A nanobody against an actinomycete DUF1905 protein

The target is a DUF1905 domain-containing protein from Actinomycetes: MRFTFTNELWRWAARRELWTFVTLSPEADDQIVAMVGDMTNGWGSIRVDARVGQTSFRTSIFPAGDQGAYVLPVKRAVRDAEGLELGVRVTAEIVLVDF

The starting nanobody is: EVQLVESGGGLVQPGGSLRLSCAASGRTSGIVIMAWYRQAPGKGRELVAGIFVDGSTKYADSVKGRFTISRDNAKNTLYLQMNSLRPEDTAVYYCVALVLEDPPSNPFDTYPYNYWGQGTLVTVSS

The two are predicted to dock like this:
């Protein structure tokens, strides 16, 4: 099952390694929560195949913060390949692995 | 790889306090979640508290208001302040880290790995 969403590319904590993320839309988040329910291990992370622009990659989404929304990590290699900067709106497609 | 070493466990009376520490070393730049789990005798492991890369926290209902998780990013050290301890808190407490790592063959992929510490025993008894 494929999920598509658009949101801003953002960075956690200024002193952290350069990890950046795109938060899933509420619609995609709700659909994923309904599908996986209590099937995740104690972390709540889910393996995904992702695509941003022309770049495809495998990673995991995981919940962030008290909002409970899943976030998609977008590492530097992907940002460089797609010319992305913080704060731009990014469209991502993800497919859950093994679901 | 990431190594996690817990400390601060011990014997304490009901109502007492302890502070657990977990020092992370190795390739720590990929850590996105750190957490404490515990395992009481004859029970499975359960989440106690977690802290996400954005600084937000999650607590098990049984410890809310009594335990506080925190992280010193400069020292790569996770803490659990345990107050108002009860006999039911008796367990081995484990530090856990979720780490995003790069595979050698694909520069765009990341793999999530869970690393566990050795555990530190907390006994709450009069």
């Amino acid at each position: 099952m494929r999920f598509t969403f658009t949101n801003e590319l953002w960075r956690w904590a200024a002193r952290r390694e350069l990890w950046t993320f795109v938060t899933l839309s509420p619609e995609a988040d709700d659909q994923i929560v309904a599908m996986v329910g209590d099937m995740t291990n104690g972390w709540g992370s889910i393996r995904v195949d992702a695509r941003v622009g022309q770049t495809s990659f495998r990673t995991s989404i995981f919940p962030a913060g008290d909002q409970g929304a899943y976030v998609l990590p977008v590492k530097r290699a992907v940002r460089d390949a797609e010319g992305l900067e913080l704060g731009v709106r990014v469209t991502a497609e993800i497919v859950l692995v093994d679901f | 790889e990431v190594q996690l070493v817990e400390s601060g466990g011990g014997l304490v009376q009901p109502g007492g306090s302890l502070r657990l520490s977990c020092a992370a070393s190795g390739r720590t730049s990929g850590i996105v979640i750190m957490a404490w789990y515990r395992q009481a005798p004859g029970k499975g492991r359960e989440l106690v508290a977690g802290i996400f890369v954005d600084g937000s926290t999650k607590y098990a209902d049984s410890v809310k208001g009594r335990f506080t998780i925190s992280r010193d990013n400069a020292k790569n050290t996770l803490y659990l302040q345990m107050n108002s301890l009860r006999p039911e808190d008796t367990a081995v407490y484990y530090c856990v880290a979720l780490v995003l790592e790069d595979p050698p063959s694909n520069p765009f992929d990341t793999y999530p790995y869970n690393y566990w510490g050795q555990g530190t025993l907390v006994t709450v008894s009069s």

In the starting complex, the binder's CDR3 loop lies against the target strand bearing R58 and S60 and forms a salt bridge with target K75. CDR1 and CDR2 cover a largely aromatic surface that includes target W12, W43 and F62. All structures and effects on binding described here are computed predictions, not laboratory measurements. Numbering runs sequentially along each chain and follows no antibody scheme. Every substitution is in the binder, and each candidate is built from and compared with the running best, initially the starting design.

Candidate 1, with I31→Q, L100→Y and D109→R, is a poorer predicted binder. I31 has no steady contact, but L100 rests on target W19 and P73, and D109 lies against target R58 and hydrogen-bonds to its backbone. An arginine there may be repelled by R58, although the variant cannot be placed reliably enough to tell.

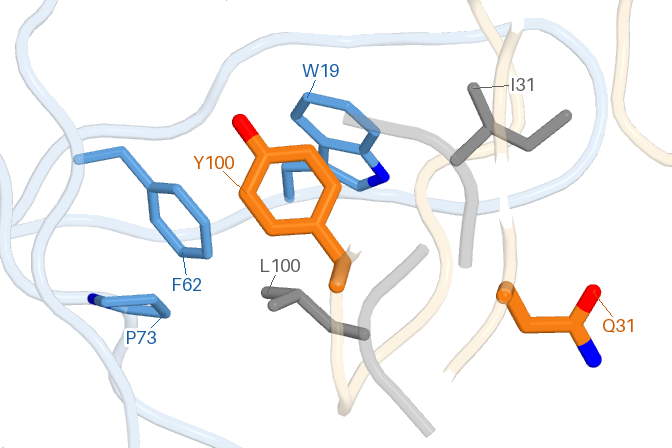
L100→Y and I31→Q, with old side chains in gray, new ones in orange, and target W19, F62 and P73 in blue. These views use one predicted model apiece and draw its polar contacts as dashes; the text counts only contacts that most of the models share.

Candidate 2 combines V96→A with D109→S and is also a poorer predicted binder. Its position on the target is uncertain. Alanine offers less surface than valine to target W43, and serine lacks the negative charge that complements target R58, so either could be responsible.

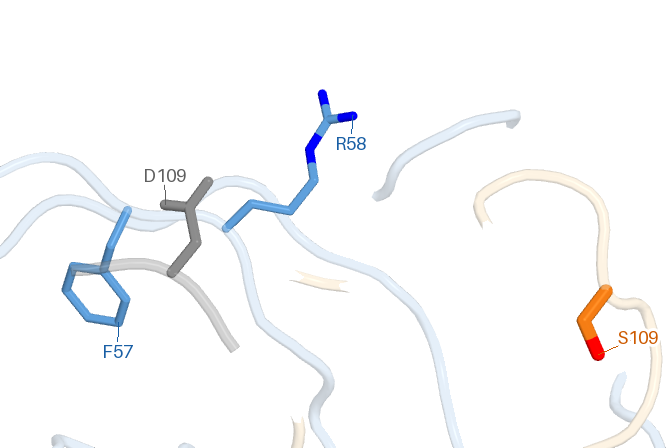
D109→S, overlaid on the earlier pose, with target F57 and R58.

G30→V, F52→V and F108→W make candidate 3 a poorer predicted binder. Before substitution, G30 grazes target W19, F52 contacts target A64, and F108 sits against target T55, A77, V78 and A81. No dependable complex emerges afterward, so crowding at 30 or 108 and the loss of the ring at 52 all remain possible causes.

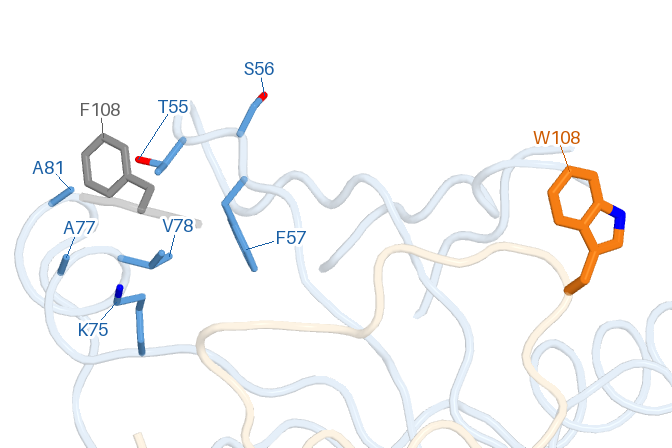
F108→W, overlaid on the earlier pose, with target T55, F57, K75, A77, V78 and A81.

Candidate 4 carries L98→T and T110→Q and is a comparable predicted binder, so neither is kept. Position 98 exchanges faint contact with target W43 and S45 for faint contact with F62, which binder L100 now also reaches. Position 110 shifts its packing from target W19 to K75 but retains its backbone hydrogen bond to target R58. Such a bond needs no particular side chain, which may explain the tolerance.

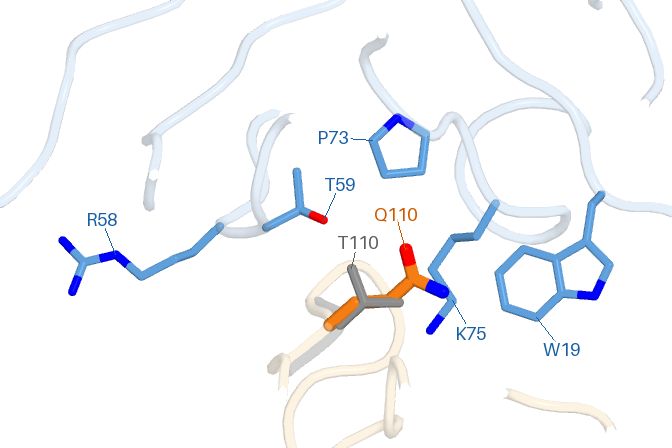
T110→Q with target W19, R58, T59, P73 and K75.

With V32→A and F52→I, candidate 5 is a poorer predicted binder. Both substitutions shrink nonpolar side chains, one facing target F62 and the other target A64. Thinner packing is a plausible cause, though the new contacts are unresolved.

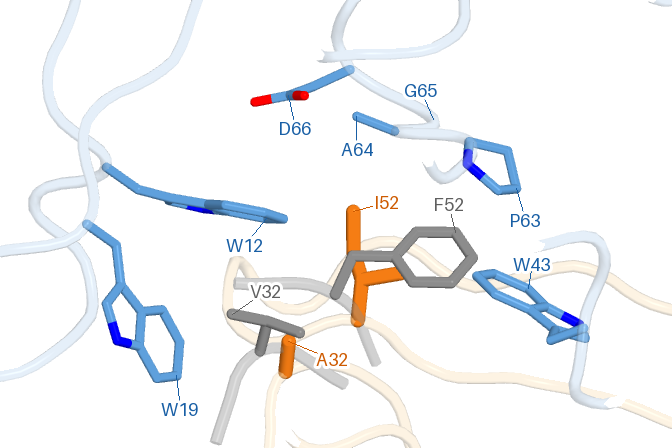
F52→I and V32→A with target W12, W19, W43 and P63 to D66.

Candidate 6 introduces V53→D and D109→F, giving a poorer predicted binder. The model finds no convincing placement for it. Aspartate brings a charge to where valine meets target W12, while phenylalanine removes one beside target R58, and either mismatch could matter.

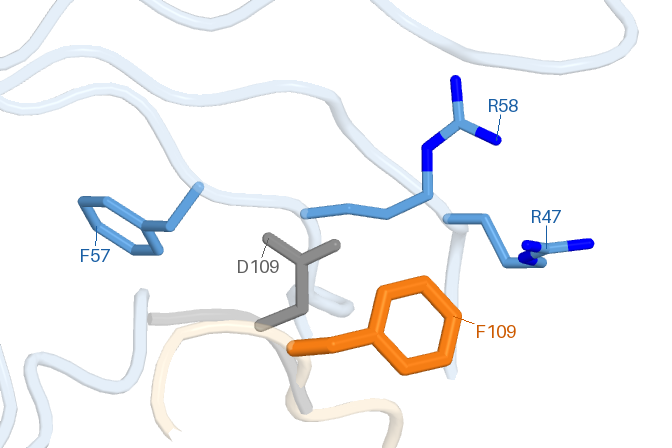
D109→F with target R47, F57 and R58.

Candidate 7 pairs F52→Y with T110→Q and is a better predicted binder, becoming the running best. Where F52 contacts only target A64, Y52 spreads over W43, P63, A64 and G65. Q110 behaves as in candidate 4. Binder D54 trades packing on target W12 for A64, and binder L100 gains target F62. Tyrosine keeps the ring and adds a hydroxyl suited to exposed backbone, making it the likelier contributor, although it is not tested alone.

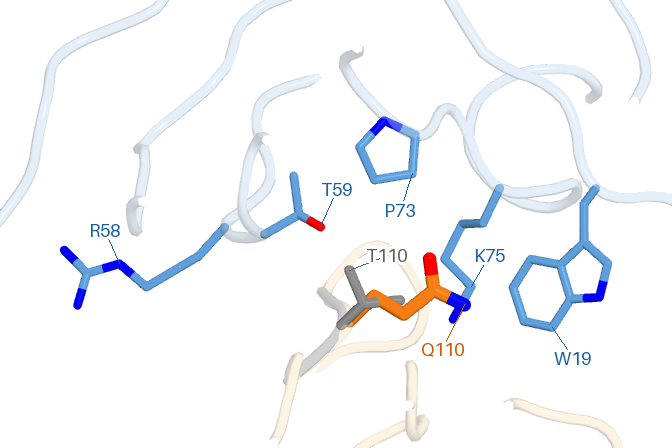
T110→Q with target W19, R58, T59, P73 and K75.

V32→K and Q110→W leave candidate 8 a far poorer predicted binder. In the running best, V32 nestles among target W12, W19 and F62, where burying a charge is probably costly. Tryptophan may also be too bulky to replace Q110 beside target R58 and K75. Without a reliable structure, these effects cannot be separated.

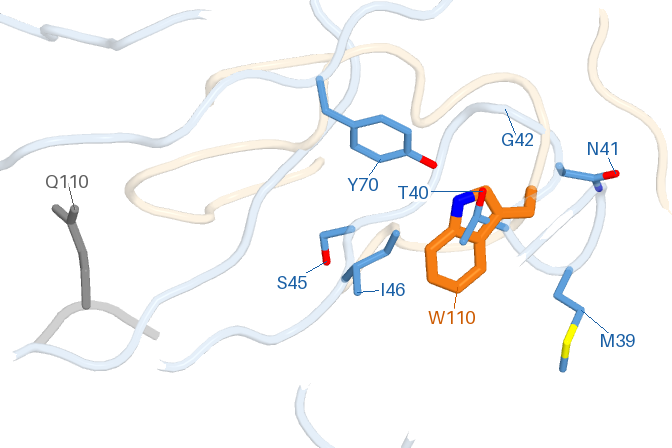
Q110→W, overlaid on the earlier pose, with target M39 to G42, S45, I46 and Y70.

Candidate 9, bearing Y52→V and P107→E, is likewise a far poorer predicted binder. Its binding mode is undetermined, but valine seems too small to span target W43 and P63 to G65 as tyrosine does. P107 hydrogen-bonds through its backbone to target K75, and losing its rigid ring may loosen that part of CDR3.

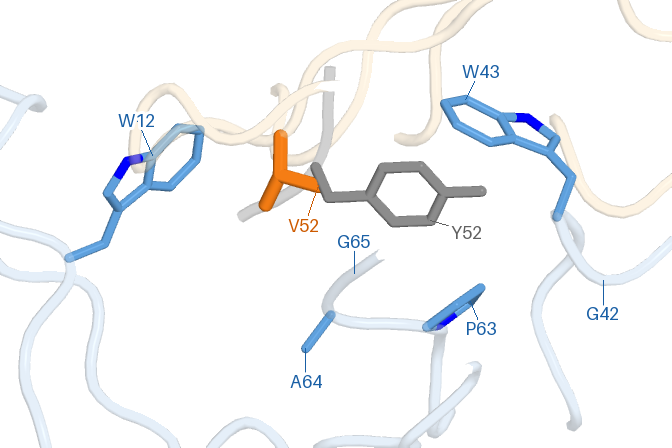
Y52→V, overlaid on the earlier pose, with target W12, G42, W43 and P63 to G65.

In candidate 10, I31→E and D54→T yield a poorer predicted binder. In the running best, the backbone of I31 hydrogen-bonds to target R15, and D54 lies against target W10 and A64. The variant has no trustworthy pose, and these earlier contacts do not explain the decline.

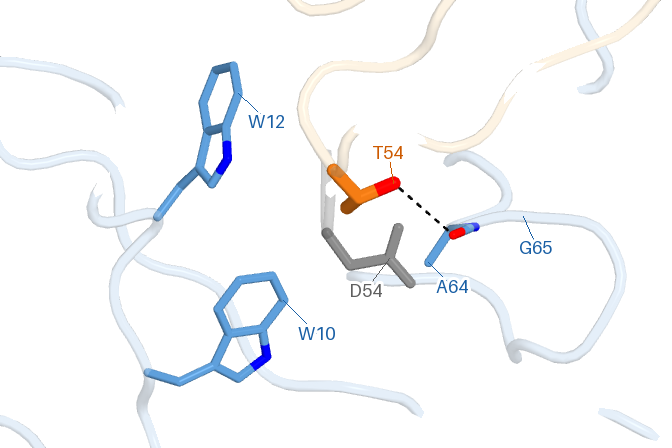
D54→T with target W10, W12, A64 and G65.

Candidate 11 takes I33→T and D54→G and is a far poorer predicted binder. Threonine is smaller and more polar than the isoleucine touching target W43 and F62, and glycine has no side chain to offer target W10 and A64. Lost packing is a reasonable inference, though the new arrangement is unclear.

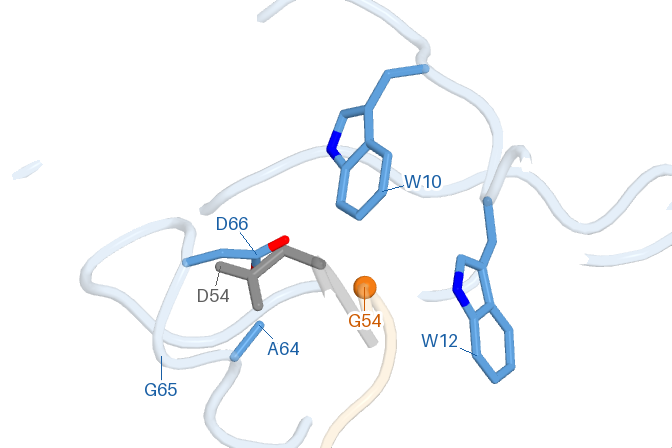
D54→G with target W10, W12, A64, G65 and D66.

With K58→F and F108→D, candidate 12 is a far poorer predicted binder. It cannot be positioned with confidence. Binder K58 only brushes target G42, whereas F108 covers the mostly nonpolar patch around target A77 and V78. A carboxylate would seem ill suited to that patch, but the change at 58 may contribute too.

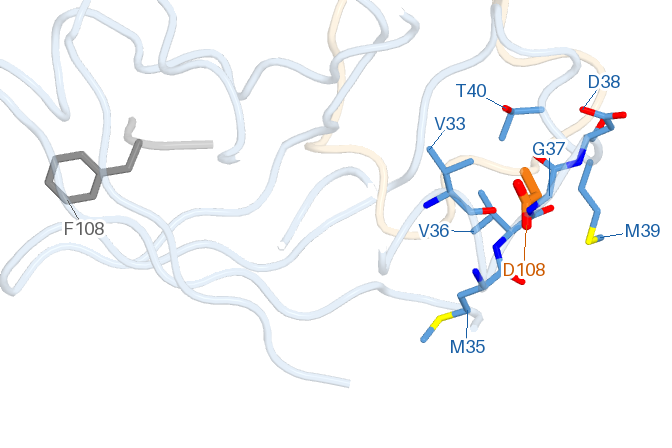
F108→D, overlaid on the earlier pose, with target V33 and M35 to T40.

Candidate 13 combines F108→G, Q110→T and P112→L and is about as good a predicted binder as the running best, which stays in place. Glycine gives up the ring's packing and only skims target F57 and K75. T110 returns to target W19 and forms backbone hydrogen bonds along target R58, T59 and S60, while position 112 moves from target S60 to S45 and F62. Other contacts come and go, and gains along the strand may offset the loss at 108.

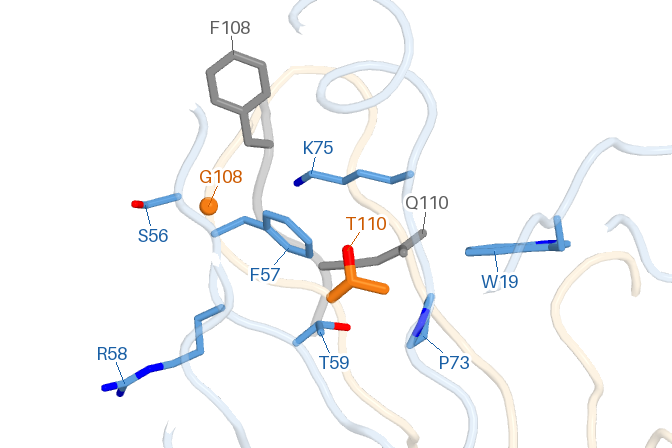
Q110→T and F108→G with target W19, S56 to T59, P73 and K75.

A35→F, I51→Y and K58→R make candidate 14 neither a better nor a poorer predicted binder, and none is retained. The new arginine packs against target W43, but position 35 now only grazes that ring, and Y51 has no steady contact. Binder I33 also loses target W43, and binder Y52 loses target A64. Larger side chains here appear to redistribute contact without improving it.

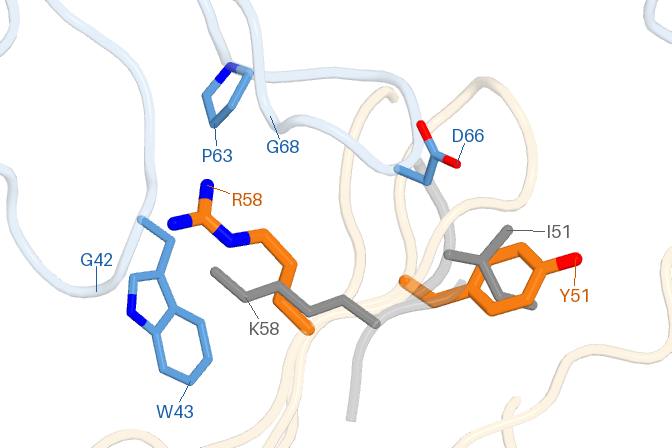
K58→R and I51→Y with target G42, W43, P63, D66 and G68.

Candidate 15, with G30→S and Y52→F, is a far poorer predicted binder. Its pose is unsettled. Removing the hydroxyl may weaken the fit against target W43 and P63 to G65, in keeping with candidate 7. However, G30, which scarcely reaches target W19, may allow a loop shape that serine disfavors.

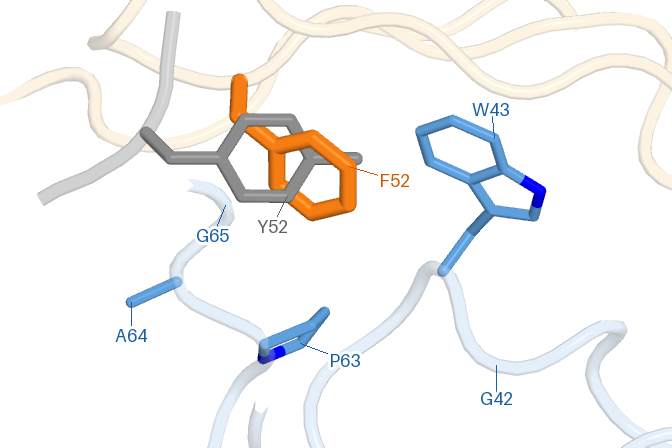
Y52→F with target G42, W43, P63, A64 and G65.

Candidate 16 applies Q110→T and P112→L and is a better predicted binder, so both enter the running best. T110 keeps the backbone bond to target R58, contacts both W19 and K75, and hydrogen-bonds to T59. L112 rests on target S60, as proline does. Binder V53 and D54 gain backbone bonds to target A64, though some packing on target F21 and F62 is lost. Threonine favors extended backbone and leucine supplies the amide hydrogen that proline lacks, so the pair may suit a strand edge. Candidate 13 differs only by F108→G, which implies that glycine carries a cost in this setting.

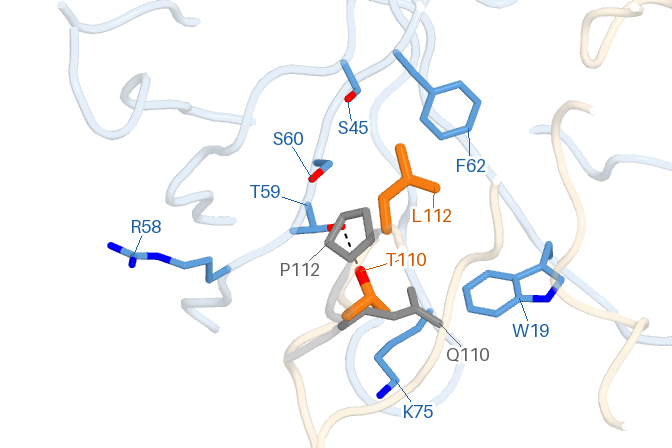
Q110→T and P112→L with target W19, S45, R58 to S60, F62 and K75.

V32→I, L98→Y and F108→G make candidate 17 a better predicted binder, and all are carried forward. I32 adds target W19 to valine's contacts with W12 and F62. Y98 retains leucine's contact with target W43, extends to G42 and hydrogen-bonds to the backbone of N41. Binder Y37 also reaches target N41, and binder Y52 gains hydrogen bonds to target W43 and the P63 backbone, while a few other CDR1 and CDR2 contacts lapse. G108 keeps only glancing contact around target A77 and V78, so the improvement may come despite it.

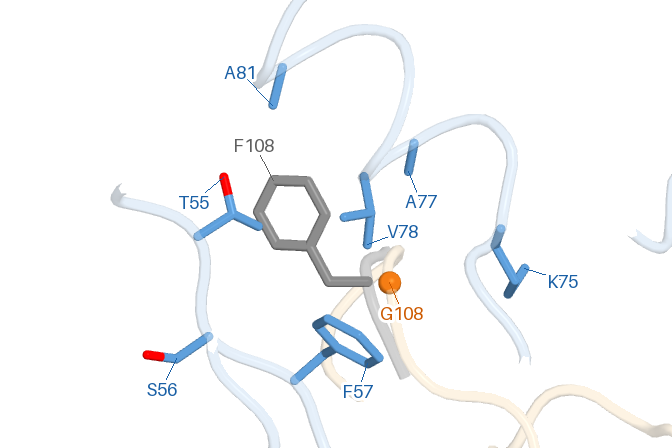
F108→G with target T55, F57, K75, A77, V78 and A81.

Candidate 17 is the best design overall and a far better predicted binder than the start, with an interface modelled at moderate confidence. Its net substitutions are V32→I, F52→Y, L98→Y, F108→G and P112→L.

Its sequence is: EVQLVESGGGLVQPGGSLRLSCAASGRTSGIIIMAWYRQAPGKGRELVAGIYVDGSTKYADSVKGRFTISRDNAKNTLYLQMNSLRPEDTAVYYCVAYVLEDPPSNPGDTYLYNYWGQGTLVTVSS

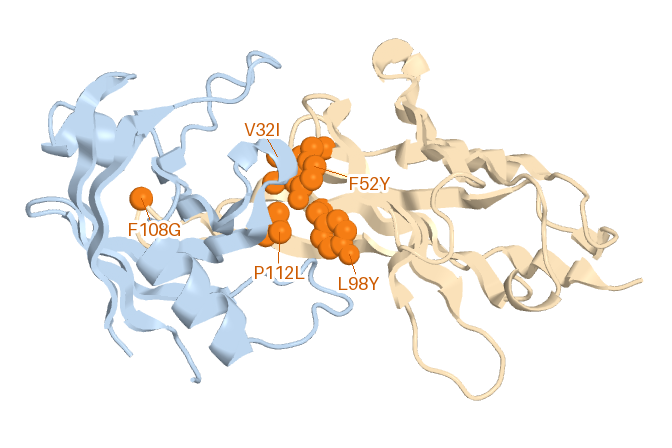
The final complex, with the target in pale blue, the binder in pale orange and side chains that differ from the start as orange spheres.

The predictions favor a binder that covers the target's aromatic residues and hydrogen-bonds to the backbone nearby. Aliphatic side chains at binder positions 32, 33, 53 and 100 suit target W12, W19, F21, W43 and F62. Tyrosines at 52 and 98 serve both purposes, touching target W43 while bonding to backbone. Along the target strand from R58 to S60, the favored arrangement is aspartate at 109, threonine at 110 and leucine at 112, with binder D102 and the backbone of P107 holding target K75.

Because the substitutions come in groups, the warnings are inferences. The predictions disfavor candidates with charged or smaller residues at 32, 33 and 53, an aliphatic residue at 52, or a replacement for G30, D54 or D109. Position 108 can give up its ring when other contacts improve, but aspartate and tryptophan there appear only in poorer predicted binders.